Engineer: The target is a nitroreductase domain-containing protein from Aspergillaceae: MKTAHWPLLWTFILFIPPIYYLYLYSYSYSAMASTEFKNPATTTLLELVKSRRTYYDLKAESPISDDAIDRIVQDSVLHVPSSFNTQTSRIVLLLKEEHKKVWDITIKVMEGLVSAGQVTKEMFENSTKPKLESFRAAYGTVLFFVDYESLDPIKQQFAIYADKFDPFALESNAMSQYFVWLALESEGFGANLQHYTPLIDEDVRKTWNLPESWKLDAQLVFGVPNSQPGEKLFAPIEGRYKVFGK

The starting design is a 66-residue minibinder: MLTREESLKEADKIIKDAYEANGGSRNFAETPAQYEAVQKFLKLLKENPEAMKDPALYYYLELFSI

Folding the sequences together gives this model.
């Protein structure tokens, strides 16, 4: 099986392989350069951002240790920035029975609204309660608070900016919510973000003996998904983004 | 115009239909099913202005949480 055609193929490669391999390398390099990313970690981050979804249908499982979850949440507290470095976010991680407790609180509050005629029994039994029970059936909940009172000194010192500090604090808190959400889902969790404030605020504060200055903003529920979400809907980017100076 | 009870039943149906349109999954956030449900809910409120005053219908908005 030594046909001249097979060795001739090798001869072509050996005869012109530096130029041919340089051409293939240049083409491959040019294709890589079309991404315009210097650090491959950027691609990984963007894929995590793309894959992050809202998952309501969760089970009480975790692909990582509670210490790893605890570290993710602590890193959010430490490393998510705040305007003027005011560090206004407060976070509580609820696991196991403590996690179930916050949803039992929420169910009880919603039952009270049924008794008060503000929520129908049909809506509660057919929609609200099943949804809250699905949150309770998850693995854990992260509670996000803002300490707006901690801003009082800087508001007094910079009175012309006083109306800016509360919105800035909320922006920082939202960045922390997204950071924890993204990091948990990168480990194989699903999560959803809830806003049962102000309905549960007093009961939450009393149950975990939290300072009155901690104003509840959101609840991130997480666990392993039981099902996957449907395909995303995107509004056209042309109405949402502009670039100048390219 | 719908009564209070009829409006609440219609709001509940909008949510249930959205889940069905999403392949039976409640994971409908960010999907066309959620968008259509929001549009139908807003239409319900426009057509039944007394419903705007009912706190029960505001609690349906919380079912669209992220």
């Amino acid at each position: 099986m030594k046909t001249a055609h097979w060795p001739l193929l090798w001869t072509f490669i050996l005869f012109i392989p530096p130029i041919y391999y340089l051409y293939l390398y240049s083409y491959s390099y040019s294709a890589m350069a079309s991404t315009e990313f210097k650090n491959p970690a950027t691609t990984t981050l963007l894929e995590l951002v793309k894959s992050r979804r809202t998952y309501y249908d969760l089970k009480a499982e975790s692909p990582i240790s509670d210490d790893a979850i605890d570290r993710i949440v602590q890193d959010s507290v430490l490393h998510v920035p705040s305007s003027f470095n005011t560090q206004t976010s407060r976070i509580v991680l609820l696991l196991k029975e403590e996690h179930k407790k916050v949803w039992d609180i929420t169910i009880k509050v919603m039952e009270g609204l049924v008794s008060a005629g503000q929520v129908t029994k049909e809506m509660f039994e057919n929609s609200t309660k099943p949804k809250l029970e699905s949150f309770r059936a998850a693995y854990g909940t992260v509670l996000f608070f803002v300490d707006y009172e901690s801003l009082d000194p800087i508001k007094q010192q910079f009175a012309i900016y006083a109306d800016k500090f509360d919105p800035f604090a909320l922006e920082s808190n939202a960045m922390s919510q997204y950071f924890v959400w993204l990091a948990l889902e990168s480990e194989g969790f699903g999560a959803n973000l809830q806003h049962y404030t102000p309905l549960i605020d007093e009961d939450v504060r009393k149950t975990w003996n939290l300072p009155e200055s901690w104003k509840l903003d959101a609840q991130l529920v997480f666990g392993v998904p039981n099902s996957q979400p449907g395909e995303k809907l995107f509004a056209p980017i042309e109405g949402r983004y502009k670039v100048f100076g390219k | 115009m719908l009564t209070r009870e009829e409006s609440l039943k219609e709001a509940d149906k909008i949510i249930k239909d959205a889940y069905e349109a999403n392949g039976g999954s409640r994971n409908f956030a960010e999907t066309p099913a959620q968008y259509e449900a929001v549009q139908k809910f807003l239409k319900l409120l426009k057509e039944n202005p007394e419903a705007m005053k009912d706190p029960a219908l505001y609690y349906y908005l919380e079912l669209f949480s992220i």

How does it sit?

Analyst: Every structure and outcome here is a computed prediction, not a laboratory measurement. The binder's helices 1 and 4 lie against the target's Gly117 to Met123 stretch. A binder loop brings Glu30 to target Arg52 and Arg53, while the binder's terminal Ile66 rests on target Trp181 and Leu193.

Engineer: Do the binder swaps P55F and I66Y leave binding unchanged?

Analyst: No, predicted binding goes up, and both are carried forward. Loop residue Phe55 packs against target Gln118, which proline only grazed. Tyr66 adds target His195 while losing a backbone hydrogen bond to Leu193. Either larger ring may help by covering more surface.

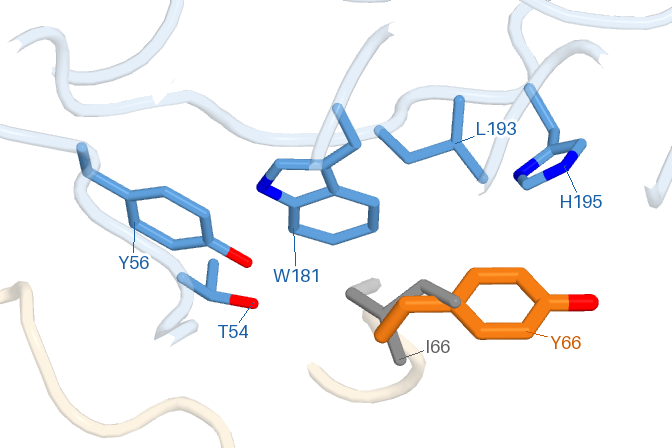
I66Y near target Trp181, Leu193 and His195, with the old side chain gray, the new orange and target residues blue. These views use one predicted model apiece and draw its polar contacts as dashes; the text counts only contacts that most of the models share.

Engineer: If you tried I15V, what would you anticipate?

Analyst: Essentially no predicted change, so Ile15 stays. Valine still reaches target Met123 from helix 1, suggesting the extra carbon is dispensable.

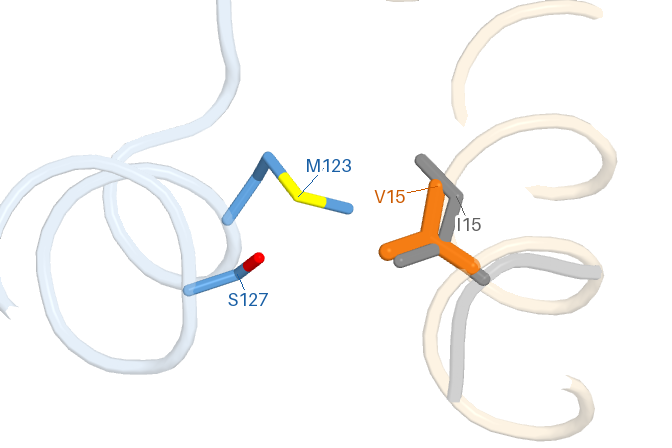
I15V beside target Met123 and Ser127.

Engineer: What is the impact of F55L?

Analyst: Modelled binding strength is unaffected, and Phe55 stays. Leucine also lies against target Gln118, so a ring seems unnecessary.

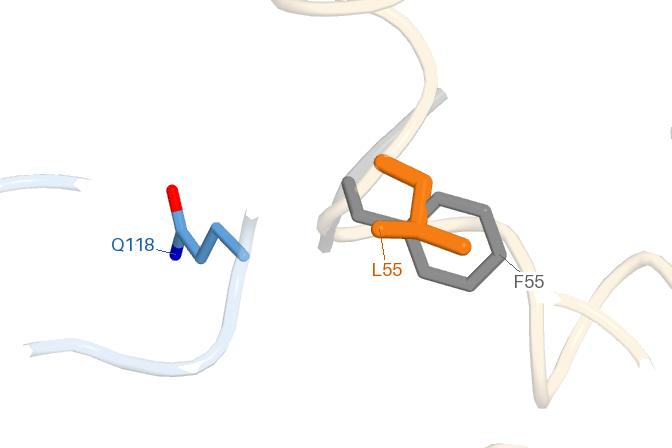
F55L beside target Gln118.

Engineer: Do E30T and L61N leave binding unchanged?

Analyst: No, predicted binding goes down. Thr30 hydrogen-bonds to target Arg53 but lacks glutamate's salt bridges to Arg52, Arg53 and Lys232. In helix 4, Asn61 loses leucine's packing against target Tyr196. Either loss could matter.

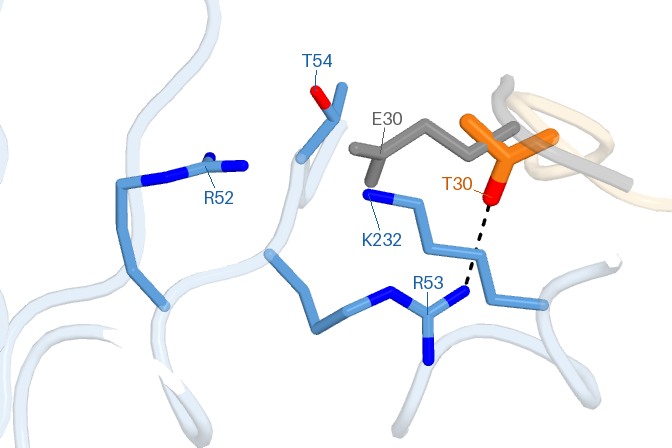
E30T among target Arg52, Arg53 and Lys232.

Engineer: What would you expect from I15T with E62Q?

Analyst: A predicted decline. Thr15 loses target Met123. In helix 4, Gln62 abandons glutamate's hydrogen bonds to target Ser127 and Thr128 and meets His195 and Tyr196 instead, perhaps a poor exchange.

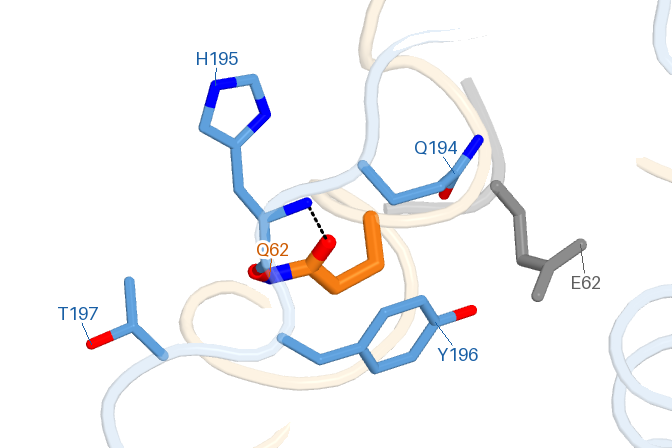
E62Q near target His195 and Tyr196, with the old binder laid onto the new pose.

Engineer: Identify the impact of E30Q with Y59A.

Analyst: Computed binding strength decreases. Gln30 keeps the backbone bond to target Leu233 but, being neutral, forms no salt bridges. Ala59 also gives up helix 4 contacts with target Val119 and Met123, so the blame cannot be assigned.

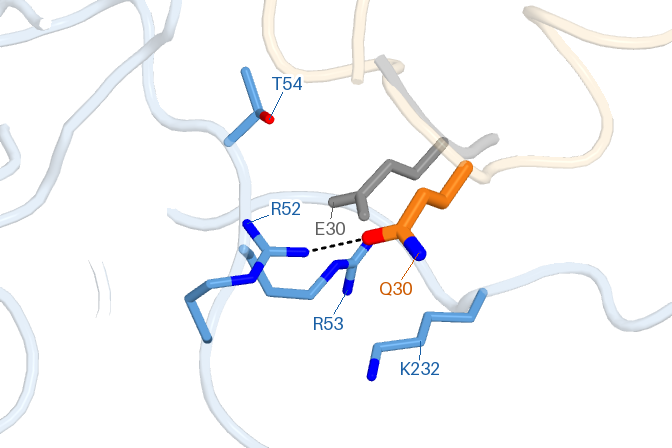
E30Q among target Arg52, Arg53 and Lys232.

Engineer: Is binding the same with D12T and Y66T?

Analyst: No, it is predicted to fall. In helix 1, Thr12 keeps a hydrogen bond to target Thr120, but its packing moves from Thr120 and Met123 to Glu122. Thr66 loses target His195, plausibly because it is shorter.

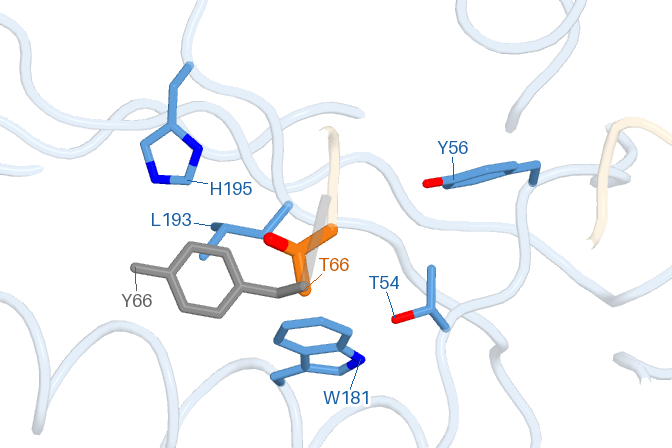
Y66T near target Trp181, Leu193 and His195.

Engineer: Suppose you tried N27D and Y58R?

Analyst: I would expect weaker binding. Loop residue Asp27 gains hydrogen bonds but puts its negative charge near target Asp57. In helix 4, Arg58 trades tyrosine's packing against target Leu113, Gln118 and Leu199 for Val119. That largely nonpolar patch may suit a ring better.

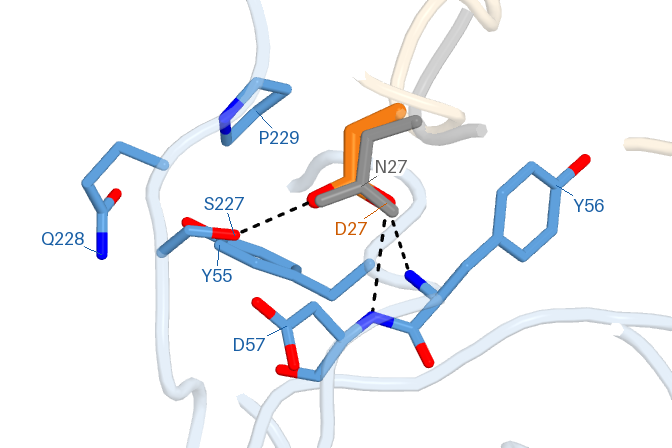
N27D near target Tyr56, Asp57 and Ser227.

Engineer: How do D12Q and E30L affect binding strength?

Analyst: It drops sharply in the prediction. The binder has no reliable placement, so new contacts cannot be read. Removing Glu30's salt bridges is a plausible cause, though Asp12's hold on target Thr120 and Met123 may also count.

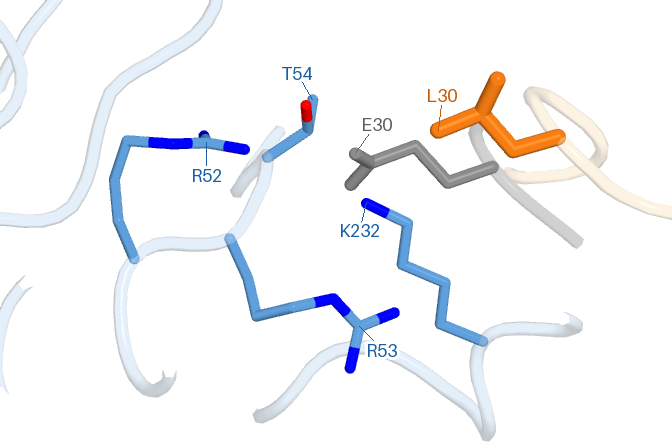
E30L with target Arg52, Arg53 and Lys232.

Engineer: Do Y19E and Y66H leave binding unchanged?

Analyst: No, modelled binding goes down. In helix 1, Glu19 loses tyrosine's hydrogen bond to target Ser127. His66 keeps target Leu193 and His195 but loses Trp181, possibly because its ring is smaller.

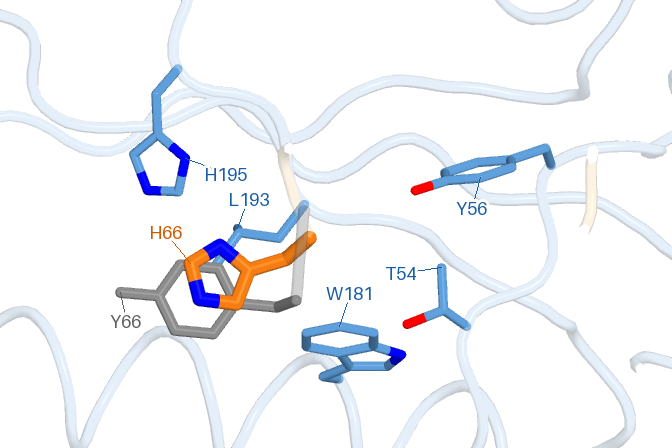
Y66H near target Trp181, Leu193 and His195.

Engineer: What would you anticipate from R4T with N27Y?

Analyst: A computed decline. Tyr27 gains contacts with target Tyr56, Asp57 and Ser134, but Thr4 loses helix 1's hydrogen bond to the backbone of target Gly117. That loss may outweigh the gains, or tyrosine may fit poorly.

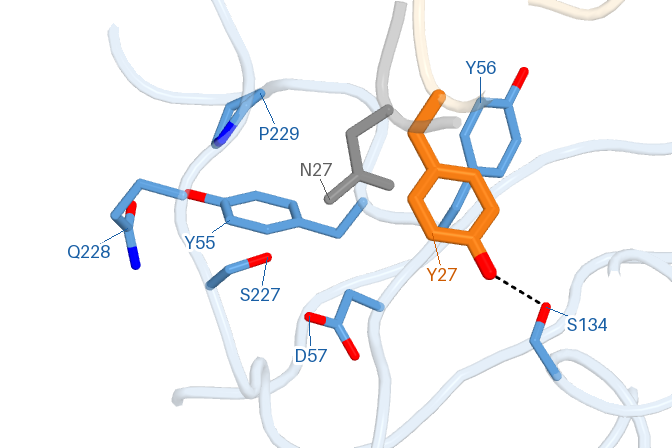
N27Y near target Tyr56, Asp57 and Ser134.

Engineer: Identify the impact of L8M with R26L.

Analyst: Predicted binding strength increases greatly, making this the best design so far. In helix 1, Met8 keeps target Thr120 and adds Gln118. Loop residue Leu26 touches target Pro130, as arginine did. Methionine's reach may help, as may removing a positive charge near target Lys131, but neither swap is isolated.

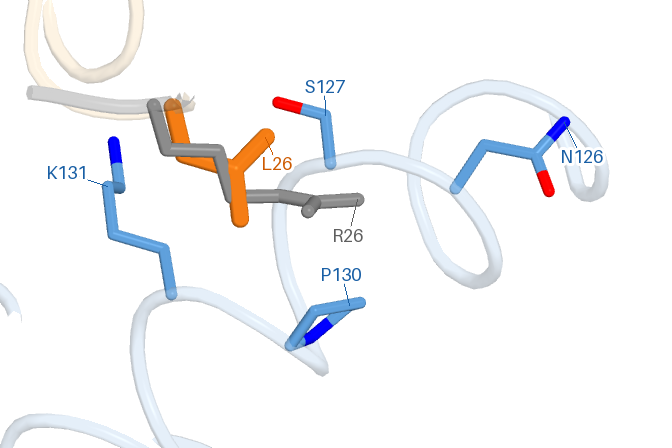
R26L near target Pro130 and Lys131.

Engineer: Do L61I and E62D leave that design's binding unchanged?

Analyst: No, predicted binding goes down. Ile61 keeps target Tyr196 but loses Met110. Asp62 still bonds to target Thr128 but loses Met123, Ser127 and the Lys131 salt bridge, suggesting that length matters alongside charge.

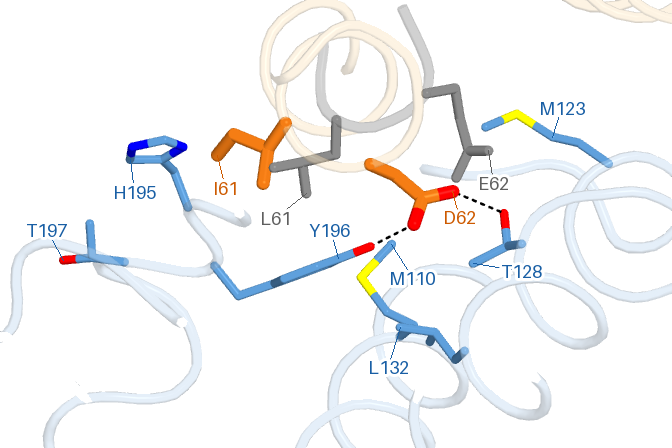
E62D and L61I near target Met110, Met123, Thr128 and Tyr196.

Engineer: If you tried Y19R, what would you expect?

Analyst: A predicted improvement, and Arg19 joins the best design so far. It loses tyrosine's hydrogen bond to target Ser127 and only brushes that residue and Asn126, while binder Leu26 gains target Lys131. These contacts don't clearly explain the gain.

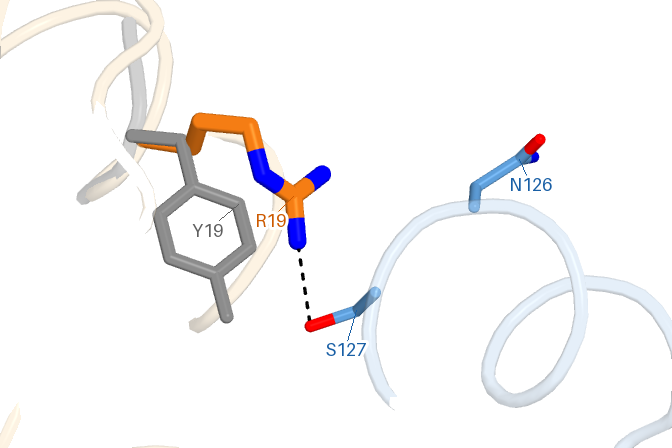
Y19R beside target Asn126 and Ser127.

Engineer: What is the impact of Y35Q with E62F?

Analyst: Modelled binding strength decreases steeply. In helix 2, Gln35 retains the contact with target Leu233. Phe62 still meets target Met123, but its ring cannot replace the hydrogen bonds to Ser127 and Thr128 or the Lys131 salt bridge, making it the likelier cause.

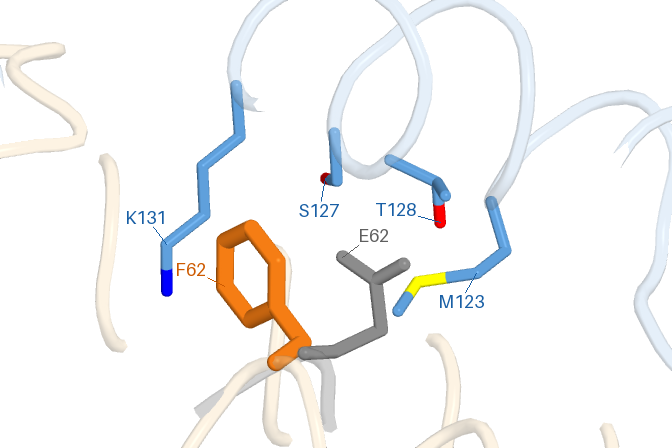
E62F among target Met123, Ser127, Thr128 and Lys131.

Engineer: Is binding unchanged by R4Y and E30R?

Analyst: No, predicted binding falls a long way. Tyr4 preserves the bond to target Gly117. Arg30 loses the salt bridges and sits near target Lys232, where repulsion between positive charges probably adds to the cost.

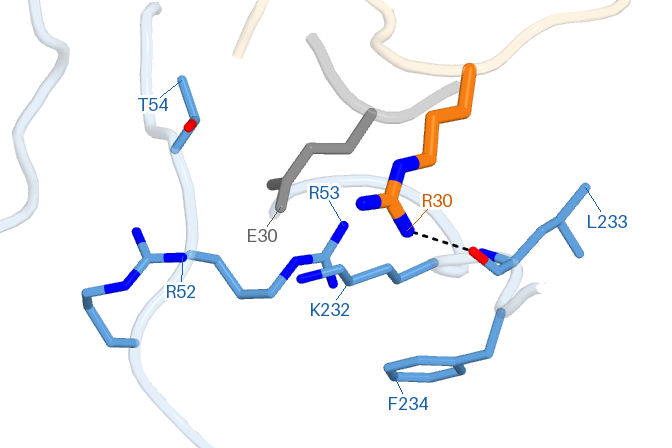
E30R near target Arg52, Arg53 and Lys232.

Engineer: What would you anticipate from T31F?

Analyst: A large predicted decline. Threonine nestles against target Gly230, whereas phenylalanine finds no stable contact, and binder contacts with target Val119, Met123 and Pro130 are lost elsewhere. Bulk in this loop may shift the whole binder.

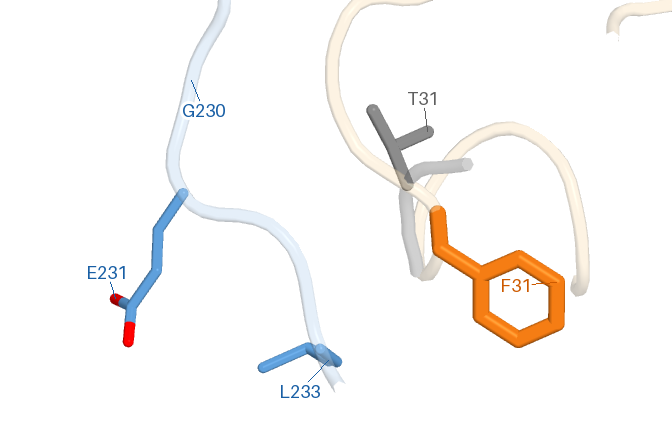
T31F near target Gly230, Glu231 and Leu233.

Engineer: Identify the impact of T31S.

Analyst: Computed binding strength is essentially unaffected, so Thr31 stays. Serine loses target Gly230 and only skims Glu231 and Leu233. Smallness therefore seems to matter more than that particular contact.

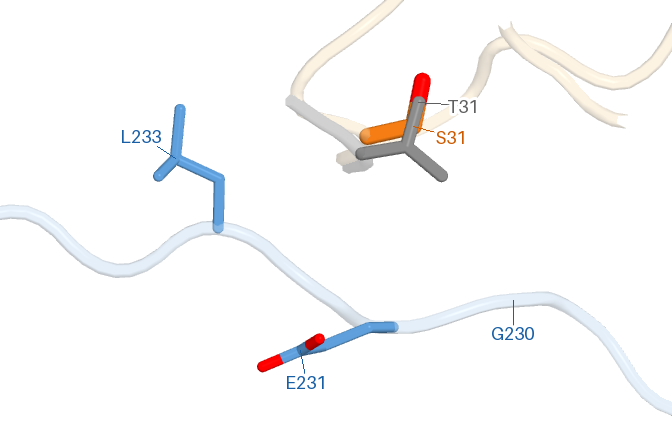
T31S near target Gly230, Glu231 and Leu233.

Engineer: Which design is best overall?

Analyst: The one carrying L8M, Y19R, R26L, P55F and I66Y, predicted to bind far better than the start, with a confidently modelled interface: MLTREESMKEADKIIKDAREANGGSLNFAETPAQYEAVQKFLKLLKENPEAMKDFALYYYLELFSY

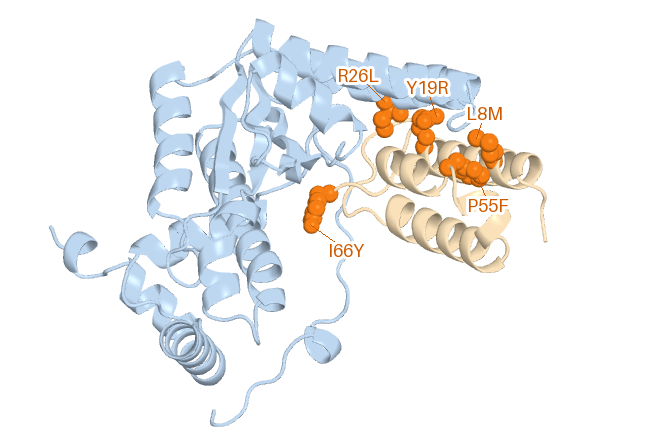
The final complex, with the target pale blue, the binder pale orange and side chains changed from the start as orange spheres.

Engineer: What does this target want from a binder?

Analyst: The predictions favor glutamate at binder position 30, facing target Arg52, Arg53 and Lys232, and at 62, reaching target Ser127, Thr128 and Lys131. Around these they favor packing from binder Met8, Leu26, Tyr58, Tyr59 and Leu61, with Tyr66 spanning target Trp181, Leu193 and His195. These preferences come from paired swaps, so individual contributions remain uncertain.

Single swaps favor arginine over tyrosine at binder position 19 and a small residue at 31, while 15 and 55 tolerate a smaller nonpolar side chain. The predictions argue against bulk at 31 and, with the same caution about pairs, against removing or reversing the charge at 30, shortening or neutralizing 62, and placing an acid beside target Asp57.